Side-chain swaps in a nanobody designed against a Kribbella DUF1902 protein

The starting design was a nanobody modelled against a strand and a helix of a DUF1902 domain-containing protein from Kribbella. All structures and effects reported here were predicted by a structural model and, though plausible, have not been checked by experiment.

Target sequence: MKLKVRVVHYRCQGRDCWYADIDDADDRQPDDPFWFADGCRTQAEAITAACTQLAVLDQAVAAGTHPRRISETQSRTAAA

Starting nanobody: EVQVVESGGGLVQPGGSLRLSCAASGFTYGFADTITGWYRQAPGNQHERVAIIFDDGGRDYPDSVKGRFTISRDNAKNTGYLQMNSLKSEDTAVYYCATFRLLDDGEVDWYWGQGTQVTVSS

Residues are numbered sequentially along each chain, not by an antibody scheme. The binder's CDR3 loop ran beside the strand, where Gly106 and Val108 formed backbone hydrogen bonds with target Val7 and Val5. Binder Trp110 bridged strand and helix and, like Trp112, hydrogen-bonded to target Asp58. Binder Ile35, Ile52, Phe54 and Phe100, with several framework residues, covered the target helix from Ala44 to Ala55. Each mutant was compared with its parent, the best design at that point.

Swapping phenylalanine 100 to isoleucine and valine 108 to tryptophan was predicted to be deleterious. In the parent, Phe100 lay against target Ile47 and Cys51, and Val108 against target Val5, Arg6 and Val7. The mutant could not be placed reliably on the target, so its contacts offered no explanation.

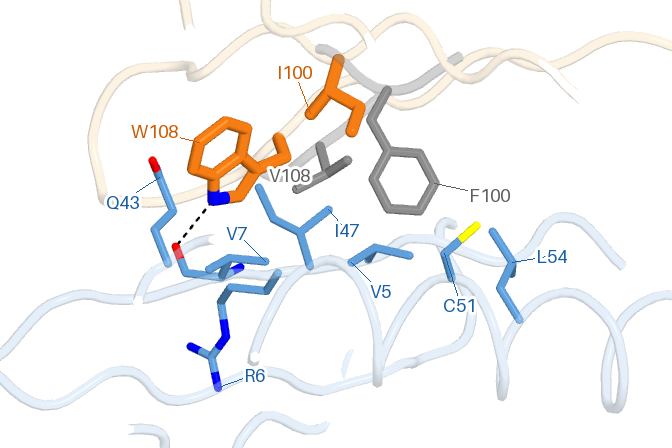
Phenylalanine 100 to isoleucine and valine 108 to tryptophan, with old side chains gray, new ones orange, and target residues, including Val5, Ile47 and Cys51, blue. In every panel, a dashed line is a polar contact in that particular model; the text counts only contacts that most of the models share.

Valine 108 to phenylalanine was predicted to be neutral. The backbone bond to target Val5 remained, and the ring reached target Ile47 and Cys51 while contact with Arg6 lapsed, apparently an even trade.

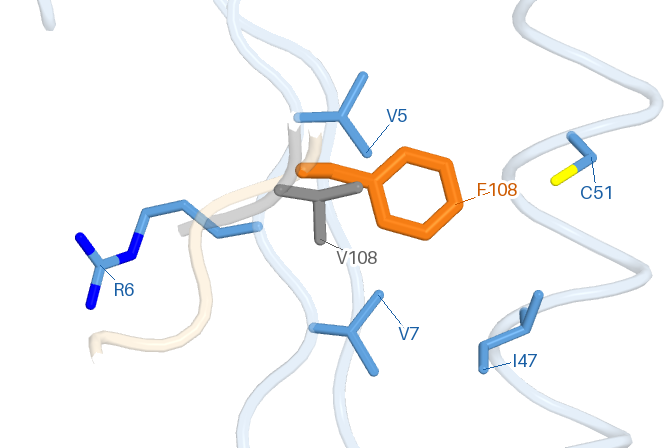
Valine 108 to phenylalanine, near target Val5, Val7, Ile47 and Cys51.

Threonine 36 to isoleucine was expected to help, and this mutant became the parent. Neither residue at this CDR1 position touched the target consistently, so the contacts did not explain the gain.

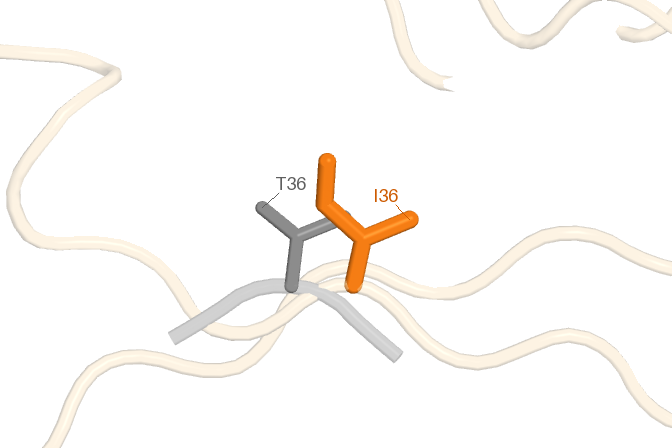
Threonine 36 to isoleucine, with no target residue close enough to draw.

With glycine 106 to arginine, the modelled interaction got weaker. Arginine kept the backbone bond to target Val7 and added contact with Val8. A long side chain may have suited this part of the loop poorly despite the extra contact.

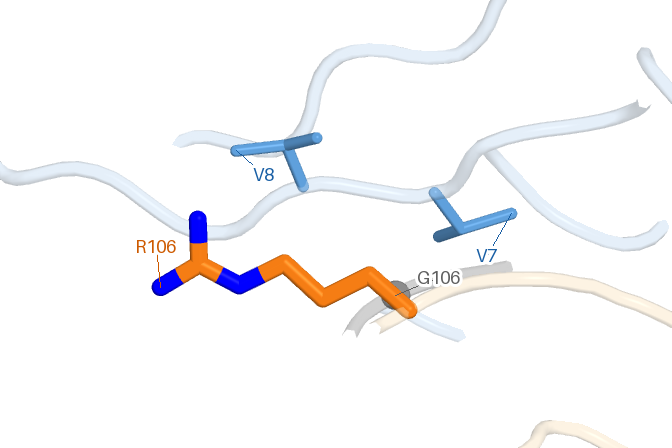
Glycine 106 to arginine, beside target Val7 and Val8.

Phenylalanine 100 to alanine with glycine 106 to serine was predicted to be strongly deleterious. Ser106 preserved the backbone bond, but Ala100 no longer reached target Cys51. Binder Phe54 also lost target Ile47, and binder Trp110 traded target Val5 for Cys51. Removing the ring plausibly left a hollow against the helix, although neither swap was tested alone.

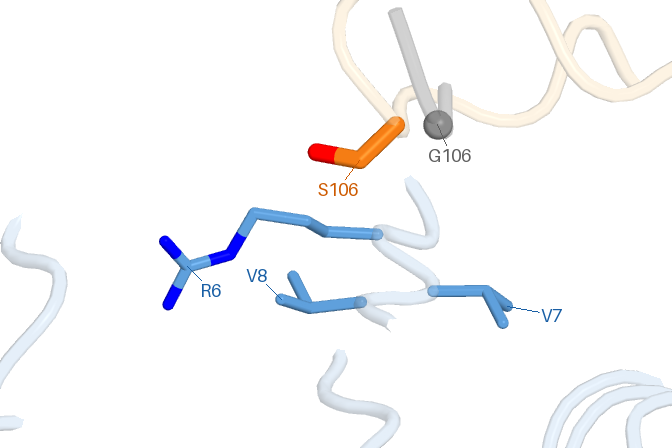
Glycine 106 to serine, beside target Arg6, Val7 and Val8.

Combining phenylalanine 54 to isoleucine with leucine 102 to tryptophan was expected to hurt. In CDR3, Leu102 had only grazed target Val7 and Gln43, whereas tryptophan pressed against both and against Ile47. In CDR2, Ile54 kept target Ala44 but lost Ile47. Binder Ile52 also lost its packing against target Thr48, and binder Trp112 its bond to target Asp58. These losses seemingly outweighed the gains, which included a salt bridge from binder Asp109 to target Lys4.

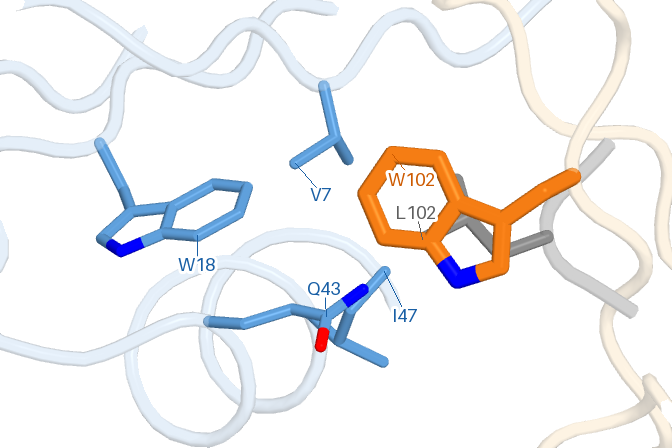
Leucine 102 to tryptophan, among target Val7, Trp18, Gln43 and Ile47.

Isoleucine 52 to serine together with tryptophan 110 to phenylalanine made the modelled interaction much weaker. Ile52 in CDR2 had rested on target Thr48, which serine scarcely reached. Trp110 had contacted target Leu3, Val5, Leu54 and Asp58, while phenylalanine retained only Leu54. Two separate patches thus lost packing at once.

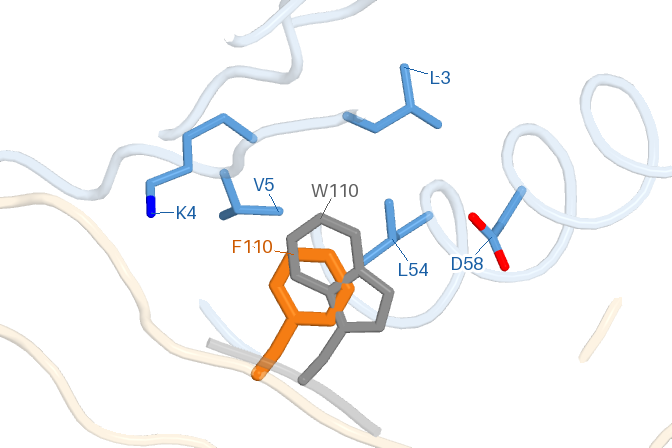
Tryptophan 110 to phenylalanine, near target Leu3, Val5, Leu54 and Asp58.

Glycine 106 to phenylalanine was predicted to be deleterious. The backbone bond to target Val7 persisted, but the ring found nothing to rest on. As with arginine, bulk may have interfered with the loop's preferred shape.

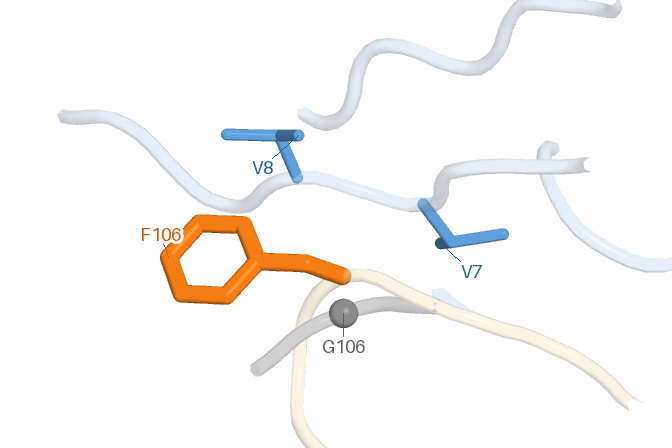
Glycine 106 to phenylalanine, beside target Val7 and Val8.

On its own, tryptophan 110 to phenylalanine was expected to hurt. The smaller ring kept target Leu3 and Leu54 but lost Val5 and Asp58, having no counterpart to the indole NH that donated the hydrogen bond. The penalty was smaller than when the same parent also received Ser52, suggesting that losing Ile52 carried its own cost.

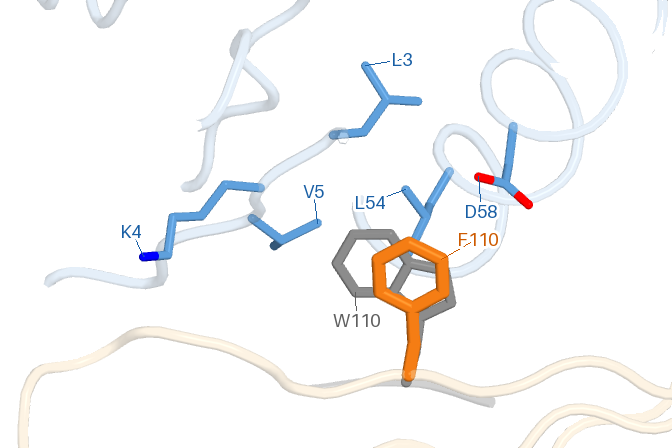
Tryptophan 110 to phenylalanine, with target Leu3, Lys4, Val5, Leu54 and Asp58.

The modelled interaction weakened with glycine 106 to tyrosine plus tryptophan 110 to valine. Tyr106 kept the backbone bond to target Val7 and also leaned on that residue, but Val110 held only target Leu54, with no bond to Asp58. Either swap could have contributed.

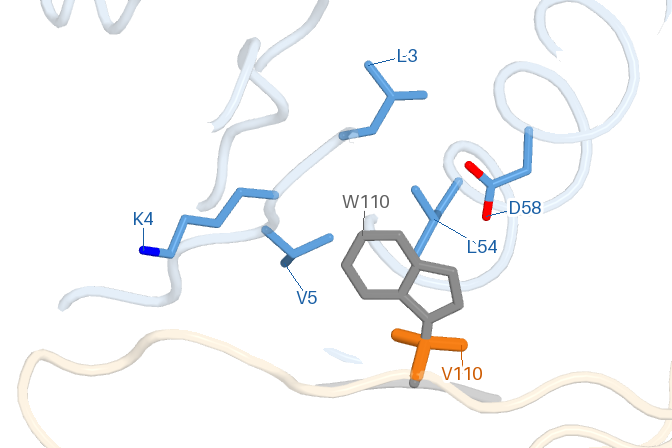
Tryptophan 110 to valine, near target Leu3, Leu54 and Asp58.

Arginine 59 to alanine with aspartate 105 to serine was predicted to be beneficial, and both swaps joined Ile36 in the parent. Neither position, in CDR2 and CDR3 respectively, had a lasting target contact before or after. Binder Arg49, in the framework, gained packing and a hydrogen bond with target Thr52. The benefit may therefore have been indirect, and it could not be assigned to either swap.

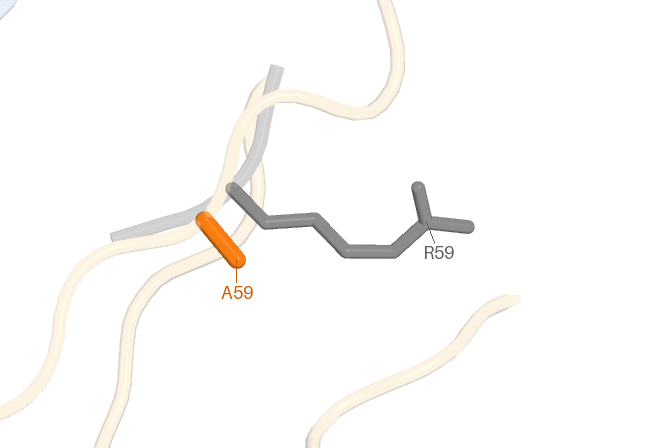
Arginine 59 to alanine, with no target residue near enough to show.

Glycine 106 to serine with tryptophan 110 to tyrosine left the modelled interaction about the same, and the parent was retained. Ser106 kept the backbone bond to target Val7. Tyr110 stayed on target Leu54 and lost the bond to Asp58, but formed one to the backbone of target Leu3, while binder Trp112 gained contact with Leu54. These additions may have compensated for the smaller ring.

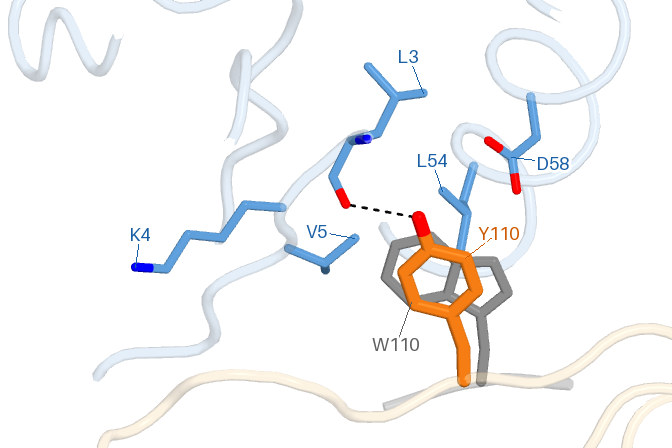
Tryptophan 110 to tyrosine, near target Leu3, Leu54 and Asp58.

Phenylalanine 100 to leucine with leucine 102 to phenylalanine was expected to hurt. Position 100 moved from target Cys51 to Ile47, and position 102 from target Gln43 to Val7 and Ile47. The whole binder shifted, rearranging its framework contacts and breaking the bond from Arg49 to target Thr52, which may account for the loss.

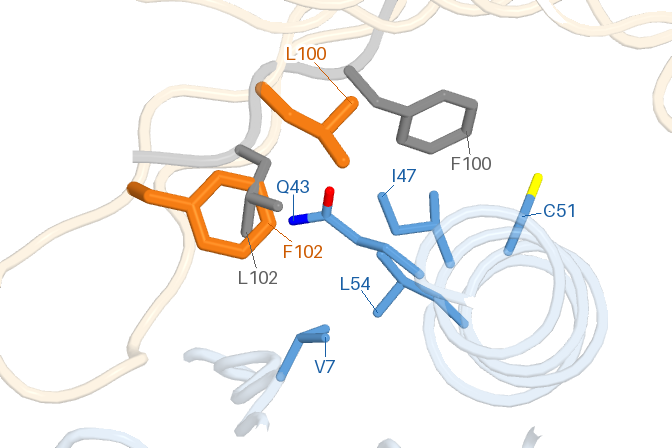
Phenylalanine 100 to leucine and leucine 102 to phenylalanine, among target Val7, Gln43, Ile47 and Cys51.

A strongly deleterious effect was predicted for isoleucine 52 to threonine with leucine 102 to tyrosine. Tyr102 kept target Gln43, added Val7 and Ile47, and hydrogen-bonded to the Val7 backbone. However, Thr52 only brushed target Thr48, and binder Phe54 lost target Ile47. The result resembled that of the Ser52 mutant and suggested a need for nonpolar bulk at 52, though Tyr102 may have shared the blame.

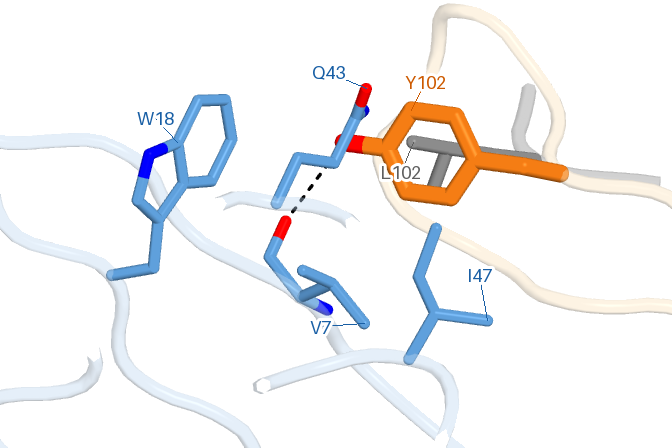
Leucine 102 to tyrosine, among target Val7, Trp18, Gln43 and Ile47.

Valine 108 to leucine made the modelled interaction stronger and was carried into the parent. Like valine, leucine lay against target Val5 and kept the backbone bond to it. The new contacts appeared elsewhere, between binder Leu102 and target Val7 and between binder Trp112 and target Leu54. The slightly longer side chain perhaps helped the loop settle.

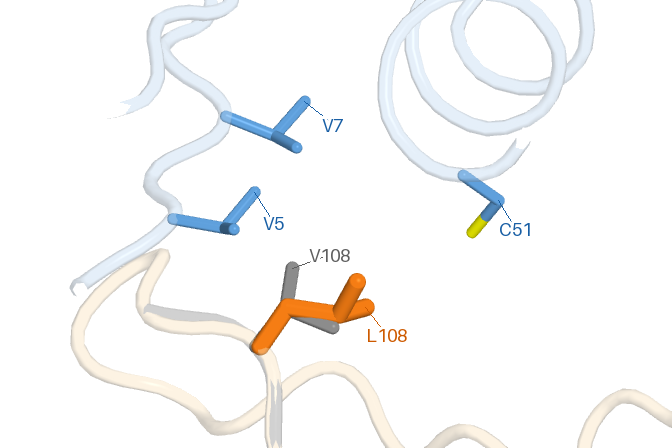
Valine 108 to leucine, near target Val5, Val7 and Cys51.

Tryptophan 110 to serine was predicted to be deleterious. Of tryptophan's contacts across strand and helix, only a faint touch on target Leu54 survived, and the bond from binder Arg49 to target Thr52 also disappeared. A new salt bridge from binder Asp109 to target Lys4 apparently could not compensate.

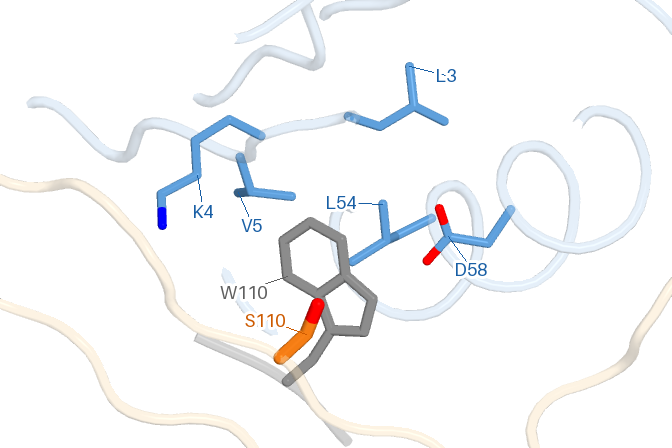
Tryptophan 110 to serine, near target Leu3, Val5, Leu54 and Asp58.

Phenylalanine 54 to tryptophan was expected to hurt. Both rings covered target Ala44 and Ile47, but in the mutant binder Arg49 lost its hold on target Thr52. The larger ring may have altered how the binder sat farther along the helix.

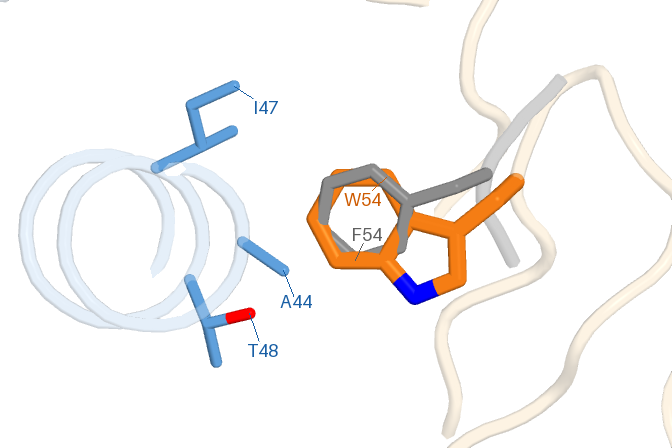
Phenylalanine 54 to tryptophan, beside target Ala44, Ile47 and Thr48.

With phenylalanine 54 to leucine, the modelled interaction got weaker. Leucine kept target Ala44 but lost Ile47, as isoleucine had, and binder Trp112 lost target Leu54. These aliphatic side chains seemed too short to span the patch that phenylalanine covered.

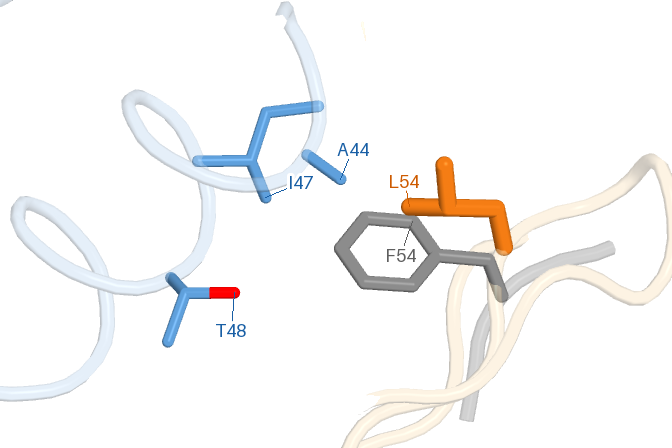
Phenylalanine 54 to leucine, beside target Ala44, Ile47 and Thr48.

The best design of the series carried threonine 36 to isoleucine, arginine 59 to alanine, aspartate 105 to serine and valine 108 to leucine. Its modelled interaction was much stronger than that of the starting design, and its interface was predicted with confidence.

Final nanobody: EVQVVESGGGLVQPGGSLRLSCAASGFTYGFADTIIGWYRQAPGNQHERVAIIFDDGGADYPDSVKGRFTISRDNAKNTGYLQMNSLKSEDTAVYYCATFRLLDSGELDWYWGQGTQVTVSS

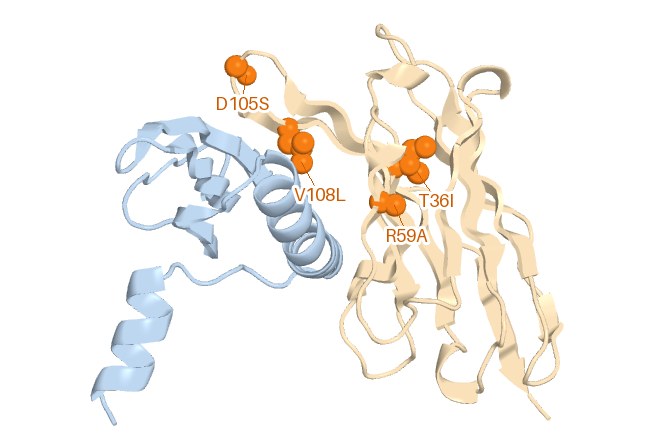
The final complex, with the target pale blue, the binder pale orange and side chains that differ from the start as orange spheres.

Against this target, the predictions favored a binder that paired its backbone at 106 and 108 with target Val7 and Val5 while covering the helix with closely fitted nonpolar side chains. Leucine did best at 108, and glycine suited 106, where serine appeared tolerable. Position 110 favored an aromatic ring able to donate a hydrogen bond: tryptophan reaching target Asp58 or, in one double mutant, tyrosine reaching the target backbone. Along the helix, the preferred pairings were binder Phe54 on target Ala44 and Ile47, binder Ile52 on target Thr48 and binder Phe100 on target Cys51, the last two supported only by double mutants. Framework Arg49 and Trp112 added hydrogen bonds to target Thr52 and Asp58, and binder Ile36 and the Ala59 and Ser105 pair were favored without steady contacts of their own.

The predictions argued against bulky residues at 106, phenylalanine or small residues at 110, and either enlarging or shrinking Phe54. Mutants with small polar residues at 52, smaller side chains at 100 or aromatic rings at 102 also fared poorly, always alongside a second swap. Adding contacts at one position was generally not expected to help when established packing on the helix was lost.